# Mutating a minibinder against cytochrome c

The target is cytochrome c from a Gammaproteobacteria bacterium.

Target sequence: MKKIPVLVVLILPFIASCSQSESINKNINNRWYTQNQVDEGKKIFVNNCAECHGKSGEGITADWRKKQKDGSYPPPPLDNSAHAWHHPLKLLKLTVNVGGTQIGGKMPAFKDKLSNQQIESAVAYFQNFWNDDIYSRWKKRGGLK

Starting binder sequence: MEKDIKEFAKYLKEKSPEYYKKFIDYYNSAEDEYGRDMAKRFVKAYKNNGKLTKEAALRLLEL

Predicted complex (target, then binder):
Amino acid sequence: MKKIPVLVVLILPFIASCSQSESINKNINNRWYTQNQVDEGKKIFVNNCAECHGKSGEGITADWRKKQKDGSYPPPPLDNSAHAWHHPLKLLKLTVNVGGTQIGGKMPAFKDKLSNQQIESAVAYFQNFWNDDIYSRWKKRGGLK
Amino acid sequence: MEKDIKEFAKYLKEKSPEYYKKFIDYYNSAEDEYGRDMAKRFVKAYKNNGKLTKEAALRLLEL
């Protein structure tokens, strides 16, 4: 019997698993978050955030700066078009955790529904809506402090 | 200027002149009801939560 069967078995499975694992765990676009956080955050965002903020963070009303008939403001966009990128990461995460009702907003608290890791991943996902110019300005203004 | 805004401005003027200037400039430049209501929100957040909320509120003004 020849040595040929042993050579075929060793080649196939080794290469594929290393490439995928390393790619997922890298920080993307020179940003604080990883692709894995963006992928996890997408699931969380679609299930918990998109109904109010839009599937791509575009908001759900034509003019988010105008009061609705009940006197409240609509959920703001989370993309480049509004003001979410003016806030540091700690404030973004805190707002998702405790919501806005104690300060006159209508955003619910997620502290009892989402873990701190899940909240961070959801924030990573919607920060991925920001173009590189907006992200850079956010970082330069102390977004990571 | 509303009472809560005046109290917060007085506090900032004493404790942090740099942030006092930023807050007053933001409040005076707010041209719509939205901007003025956001100023009220971060004053409320500061009064409820102290130093951390103060920092967060001032970052809301760094629009």

All structures and outcomes here are computed, so every judgement about binding rests on a prediction rather than a measurement.

## Trial 1: G35E and E55N

What happens when the binder takes G35E in helix 3 and E55N in helix 4?

Result: The modelled interface improves, and this pair gives the new working design. N55 rests against target Q102, whereas E55 has no stable contact. Position 35 gives up a faint touch on target R65, and as the pose shifts, binder R41 loses its hydrogen bond to the target's G104 backbone. Neither mutation can be credited alone.

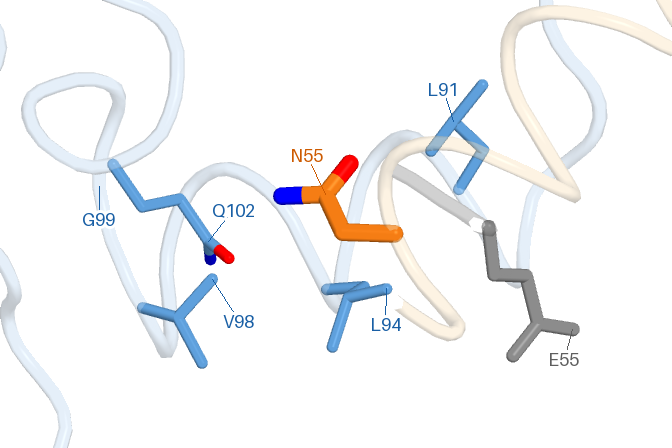
E55N near target L91, L94, V98, G99 and Q102, with the old binder overlaid on the new pose, the old side chain gray, the new one orange and target residues blue. Each close-up shows one of several predicted models, with close polar atoms joined by dashes; the description keeps to bonds found in a majority of the models.

## Trial 2: T53L

How does the binder respond to T53L, in the loop before helix 4?

Result: The modelled interface deteriorates, so T53 stays. The threonine makes no lasting target contact, and the leucine variant cannot be placed on the target reliably. Contacts therefore offer no explanation.

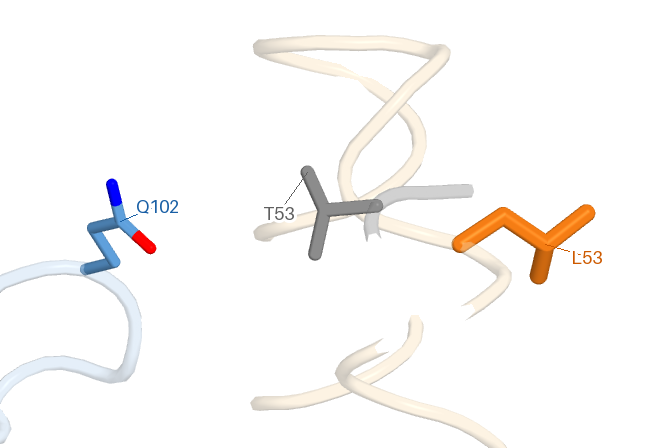
T53L beside target Q102.

## Trial 3: E62L

What does E62L do at the end of binder helix 4?

Result: A large improvement in the modelled interface brings E62L into the working design. E62 lies against target L91; leucine meets both L91 and K90, and binder L58 gains contact with target L94. A nonpolar side chain probably suits these leucines and the hydrocarbon stem of K90 better than a charged one.

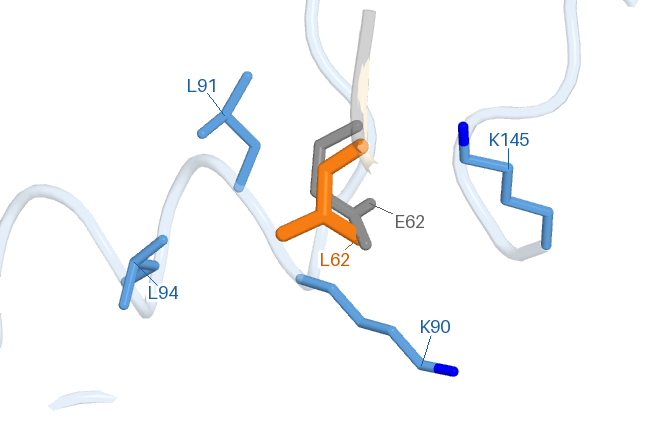
E62L with target K90, L91, L94 and K145, the old binder overlaid on the new pose.

## Trial 4: R41Y

What follows from R41Y in binder helix 3?

Result: The modelled interface deteriorates, and R41 is kept. Arginine packs against target I103, while tyrosine only grazes target Y73, I103 and G104. The flexible chain may settle where a rigid ring cannot.

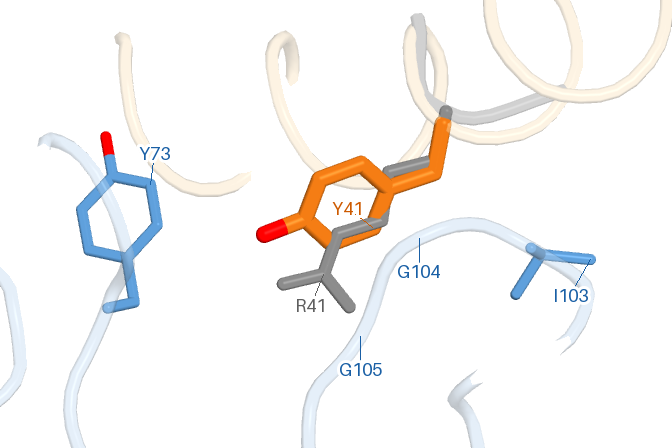
R41Y with target Y73, I103, G104 and G105.

## Trial 5: L61G

What is the effect of L61G in binder helix 4?

Result: The modelled interface deteriorates sharply, so L61 remains. Neither side chain holds a target contact. Elsewhere, binder Y34 and E35 leave target H83, and N55 loses its hydrogen bond to target Q102, although E35 gains a salt bridge to target R65 and L58 meets target K90 and L91. Glycine may loosen the helix or its packing within the binder.

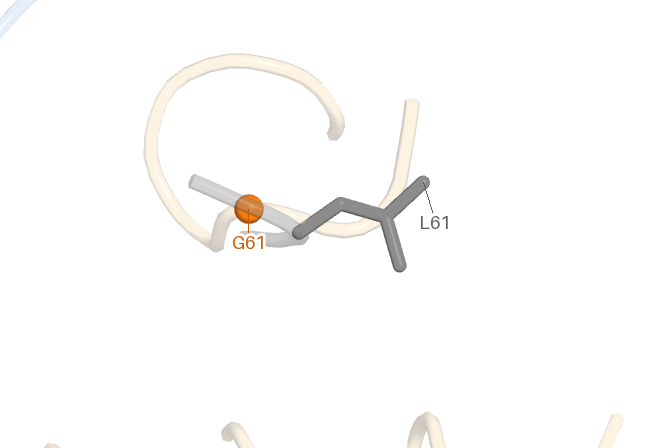
L61G, with the old binder overlaid on the new pose and no target residue near enough to draw.

## Trial 6: D32S and L62I

How does the binder fare with D32S, in the loop before helix 3, plus L62I?

Result: The pair is dropped, as the modelled interface deteriorates greatly. Serine forfeits D32's salt bridge to target R65. I62 retains target K90 and L91 and adds L94, while binder Y34 leaves target H83. The lost charge pair is a plausible cause, but so is isoleucine's different branching.

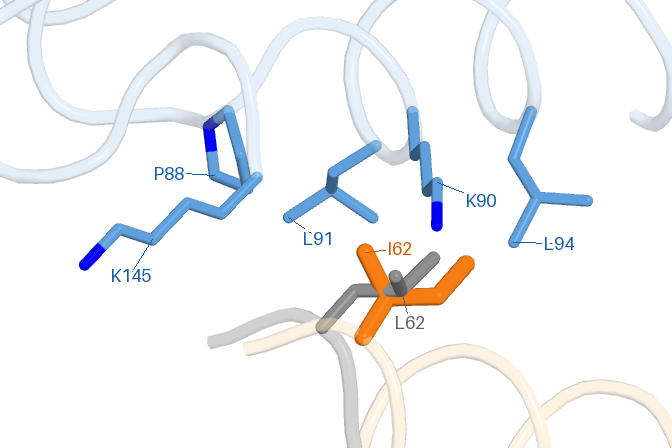
L62I with target P88, K90, L91, L94 and K145.

## Trial 7: N55E and R59Y

What do N55E and R59Y do together in binder helix 4?

Result: The modelled interface holds about level, and the working design is unchanged. E55 loses the hydrogen bond to target Q102 but lies against Q102 and V98. Y59 preserves arginine's packing with target L91 and I103, without its hydrogen bond to the G99 backbone. New contacts, including binder F42 with target I103, may offset these losses.

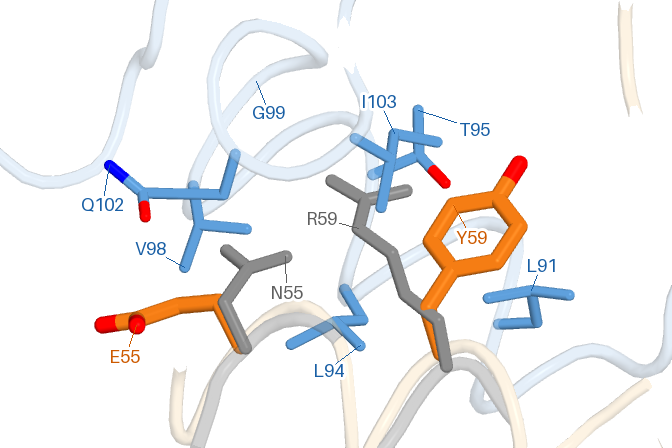
R59Y and N55E with target L91, L94, T95, V98, G99, Q102 and I103.

## Trial 8: N55F and R59Q

What happens with N55F and R59Q on the binder's helix 4?

Result: The modelled interface deteriorates severely, and neither is kept. F55 covers target V98 and Q102 but cannot make asparagine's hydrogen bond. Q59 retains target L91 and the bond to G99, exchanging I103 for L94. A bulky ring at 55 or a shorter polar chain at 59 could be responsible.

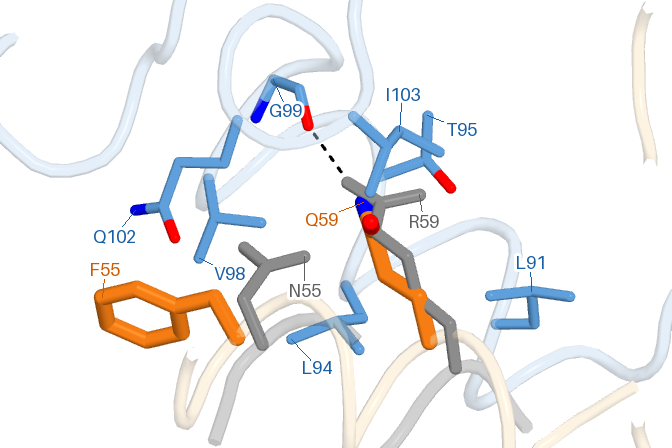
R59Q and N55F with target L91, L94, T95, V98, G99, Q102 and I103.

## Trial 9: E35R and A45G

How do E35R and A45G in binder helix 3 affect the complex?

Result: There is little change in the modelled interface, so the working design stands. Position 35 leans on target H83 with either charge. G45 only brushes target I103, which alanine packs against, but binder F42 now reaches I103 and K44 meets target G104. Both positions may be tolerant, or their effects may cancel.

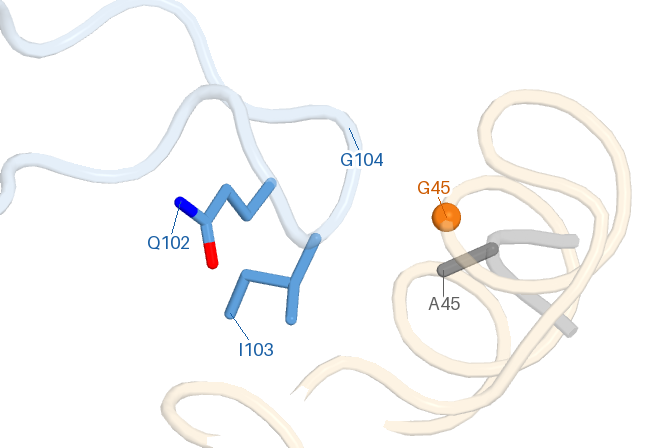
A45G with target Q102, I103 and G104.

## Trial 10: N55H

What comes of N55H in the binder?

Result: The modelled interface deteriorates, leaving N55 in place. Histidine keeps both the packing and the hydrogen bond with target Q102 and adds target V98, so the contacts do not explain the decline. A small amide may simply fit more comfortably than a ring.

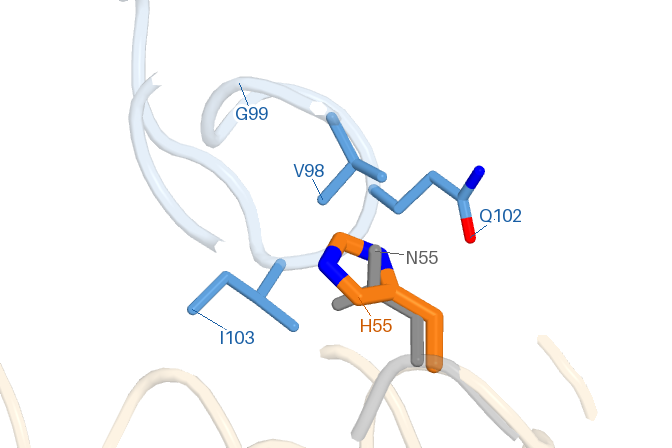
N55H with target V98, G99, Q102 and I103.

## Trial 11: Y34L and D37N

What do Y34L and D37N do in binder helix 3?

Result: A steep deterioration in the modelled interface rules out the pair. L34 keeps tyrosine's contacts with target W64, R65 and Y73 but misses H83. N37 still touches target Y73, yet loses aspartate's hydrogen bond to it and the salt bridge to target K67. Losing the ring, the charge or both apparently outweighs new binder contacts with target H83 and H86.

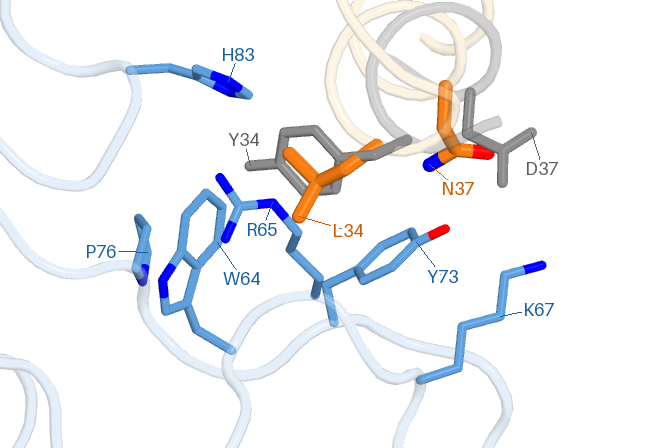
Y34L and D37N with target W64, R65, K67, Y73, P76 and H83.

## Trial 12: L62K

How does L62K play out at the end of binder helix 4?

Result: The modelled interface deteriorates greatly, and L62 is retained. Lysine abandons target K90 and L91 for P88, and binder N55 separates from target Q102. With glutamate also trailing leucine here, the patch seems to disfavor either charge; target K90 may additionally repel lysine.

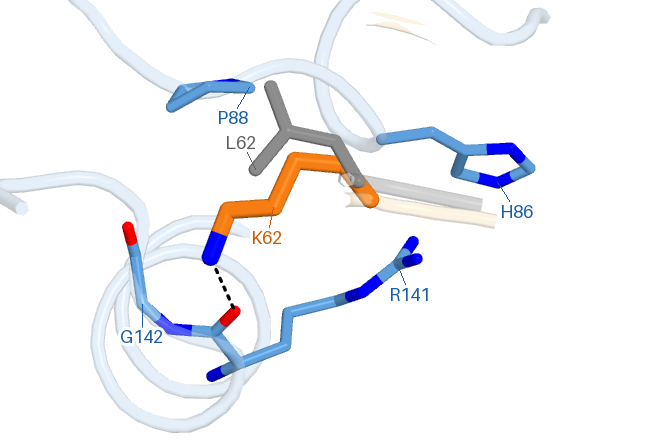
L62K with target H86, P88, R141 and G142, the old binder overlaid on the new pose.

## Trial 13: R59M

What is the effect of R59M in binder helix 4?

Result: The modelled interface improves, and R59M joins the working design. Methionine keeps target L91 and adds L94 and Q102, giving up arginine's contact with I103 and hydrogen bond to G99. Binder Y26, E35 and F42 gain contacts with target H87, H86 and I103, respectively, while a few others lapse, including N55's hydrogen bond to Q102. A long, flexible, uncharged chain likely suits this largely hydrophobic surface.

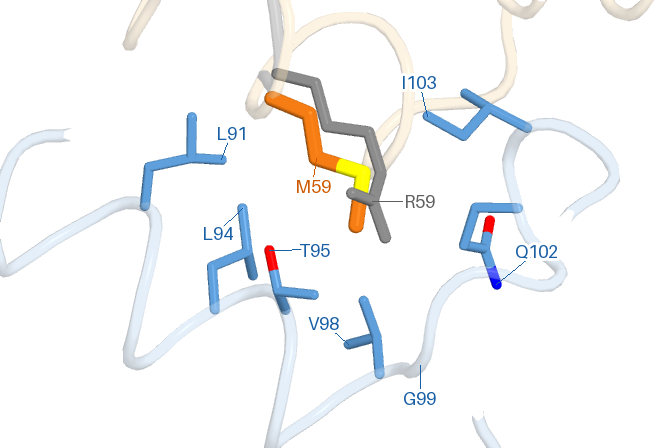
R59M with target L91, L94, T95, V98, G99, Q102 and I103.

## Trial 14: N55E

What does N55E do on its own, with M59 now in the binder?

Result: The modelled interface deteriorates, so N55 stays. Both side chains lie against target V98 and Q102, but binder M59 loses Q102, and Y26 and E35 lose their links to target H87 and H86. A longer, charged side chain may disturb how the binder sits. In trial 7, R59Y could have masked such a cost.

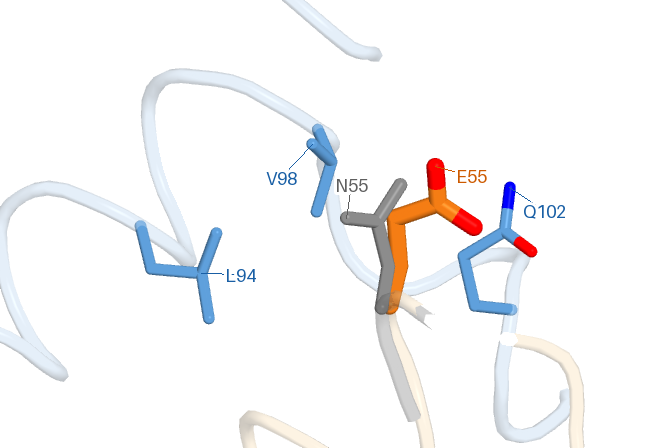
N55E with target L94, V98 and Q102.

## Trial 15: M59V

How does the binder respond to M59V?

Result: The modelled interface deteriorates by a wide margin, and M59 remains. Of methionine's target partners L91, L94 and Q102, valine reaches only L91, and binder L58 also loses target L94. Being nonpolar appears insufficient without length, and valine is also less favorable in a helix.

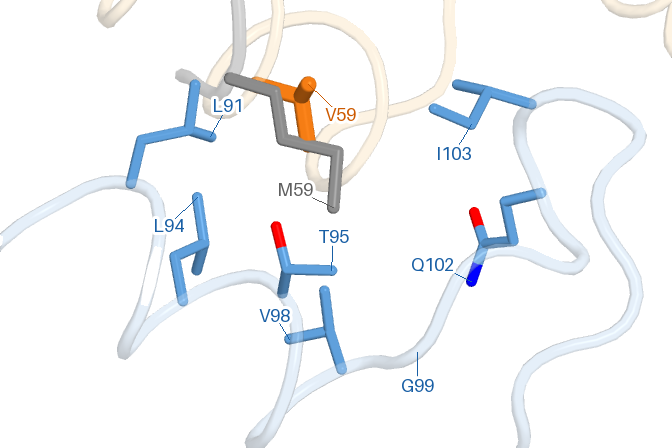
M59V with target L91, L94, T95, V98, G99, Q102 and I103.

## Trial 16: F42V

What follows from F42V in binder helix 3?

Result: F42 is kept, because the modelled interface deteriorates sharply. Valine still touches target I103, but binder Y26, E35 and M59 lose their links to target H87, H86 and Q102, respectively. These scattered losses suggest that the large ring helps support the binder's shape.

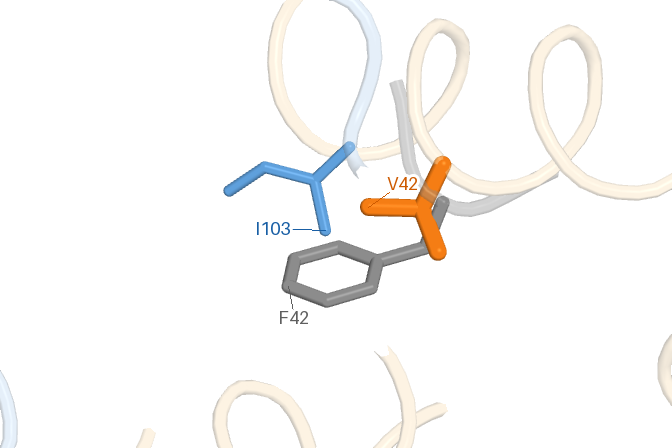
F42V beside target I103.

## Trial 17: M59Y and L62F

What happens when binder helix 4 takes M59Y and L62F?

Result: The modelled interface deteriorates greatly, and both are discarded. Y59 keeps target L91 and L94 and trades Q102 for V98, I103 and a hydrogen bond to the G99 backbone. F62 adds target L94 to K90 and L91. Meanwhile, binder Y26 leaves target H87 and R41 leaves I103. Two rings may crowd the surface despite their added contacts, though neither can be blamed alone.

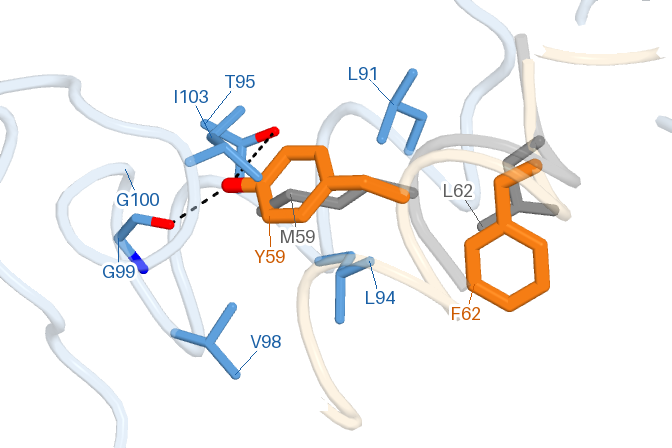
M59Y and L62F with target L91, L94, T95, V98, G99, G100 and I103.

## The overall best design

The design from trial 13, carrying G35E, E55N, R59M and E62L, is the best overall. Its interface is modelled with confidence and improves greatly on the start.

Final binder sequence: MEKDIKEFAKYLKEKSPEYYKKFIDYYNSAEDEYERDMAKRFVKAYKNNGKLTKNAALMLLLL

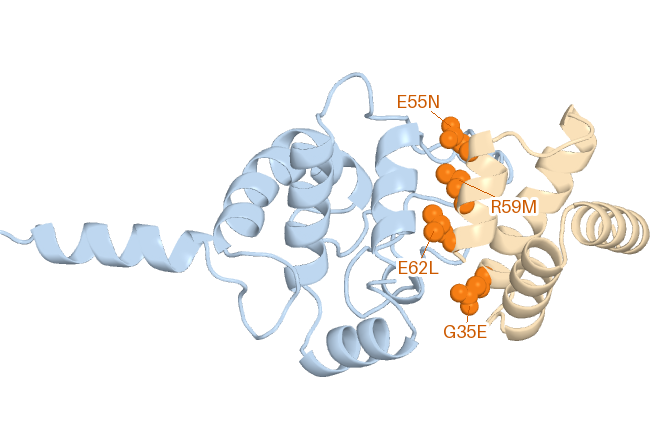
The whole final complex, with the target pale blue, the binder pale orange and side chains that differ from the start as orange spheres.

## What this target wants from a binder

The predictions favor nonpolar side chains from binder helix 4 against target K90, L91 and L94: leucine at 58 and 62, and a long, flexible methionine at 59. Beside target V98 and Q102, they prefer a small, neutral asparagine at 55.

At target I103, they favor binder R41 and a large aromatic F42. Around target W64, R65 and Y73, the favored designs retain binder Y34, flanked by acidic D32 and D37, which pair with target R65 and K67. Support for these last three binder residues comes only from paired mutations.

The predictions disfavor charge at binder position 62, valine at 42 or 59, tyrosine at 41, histidine or glutamate at 55, and rings at both 59 and 62. They also favor preserving T53 and L61, since even residues with little direct target contact can influence the modelled interface.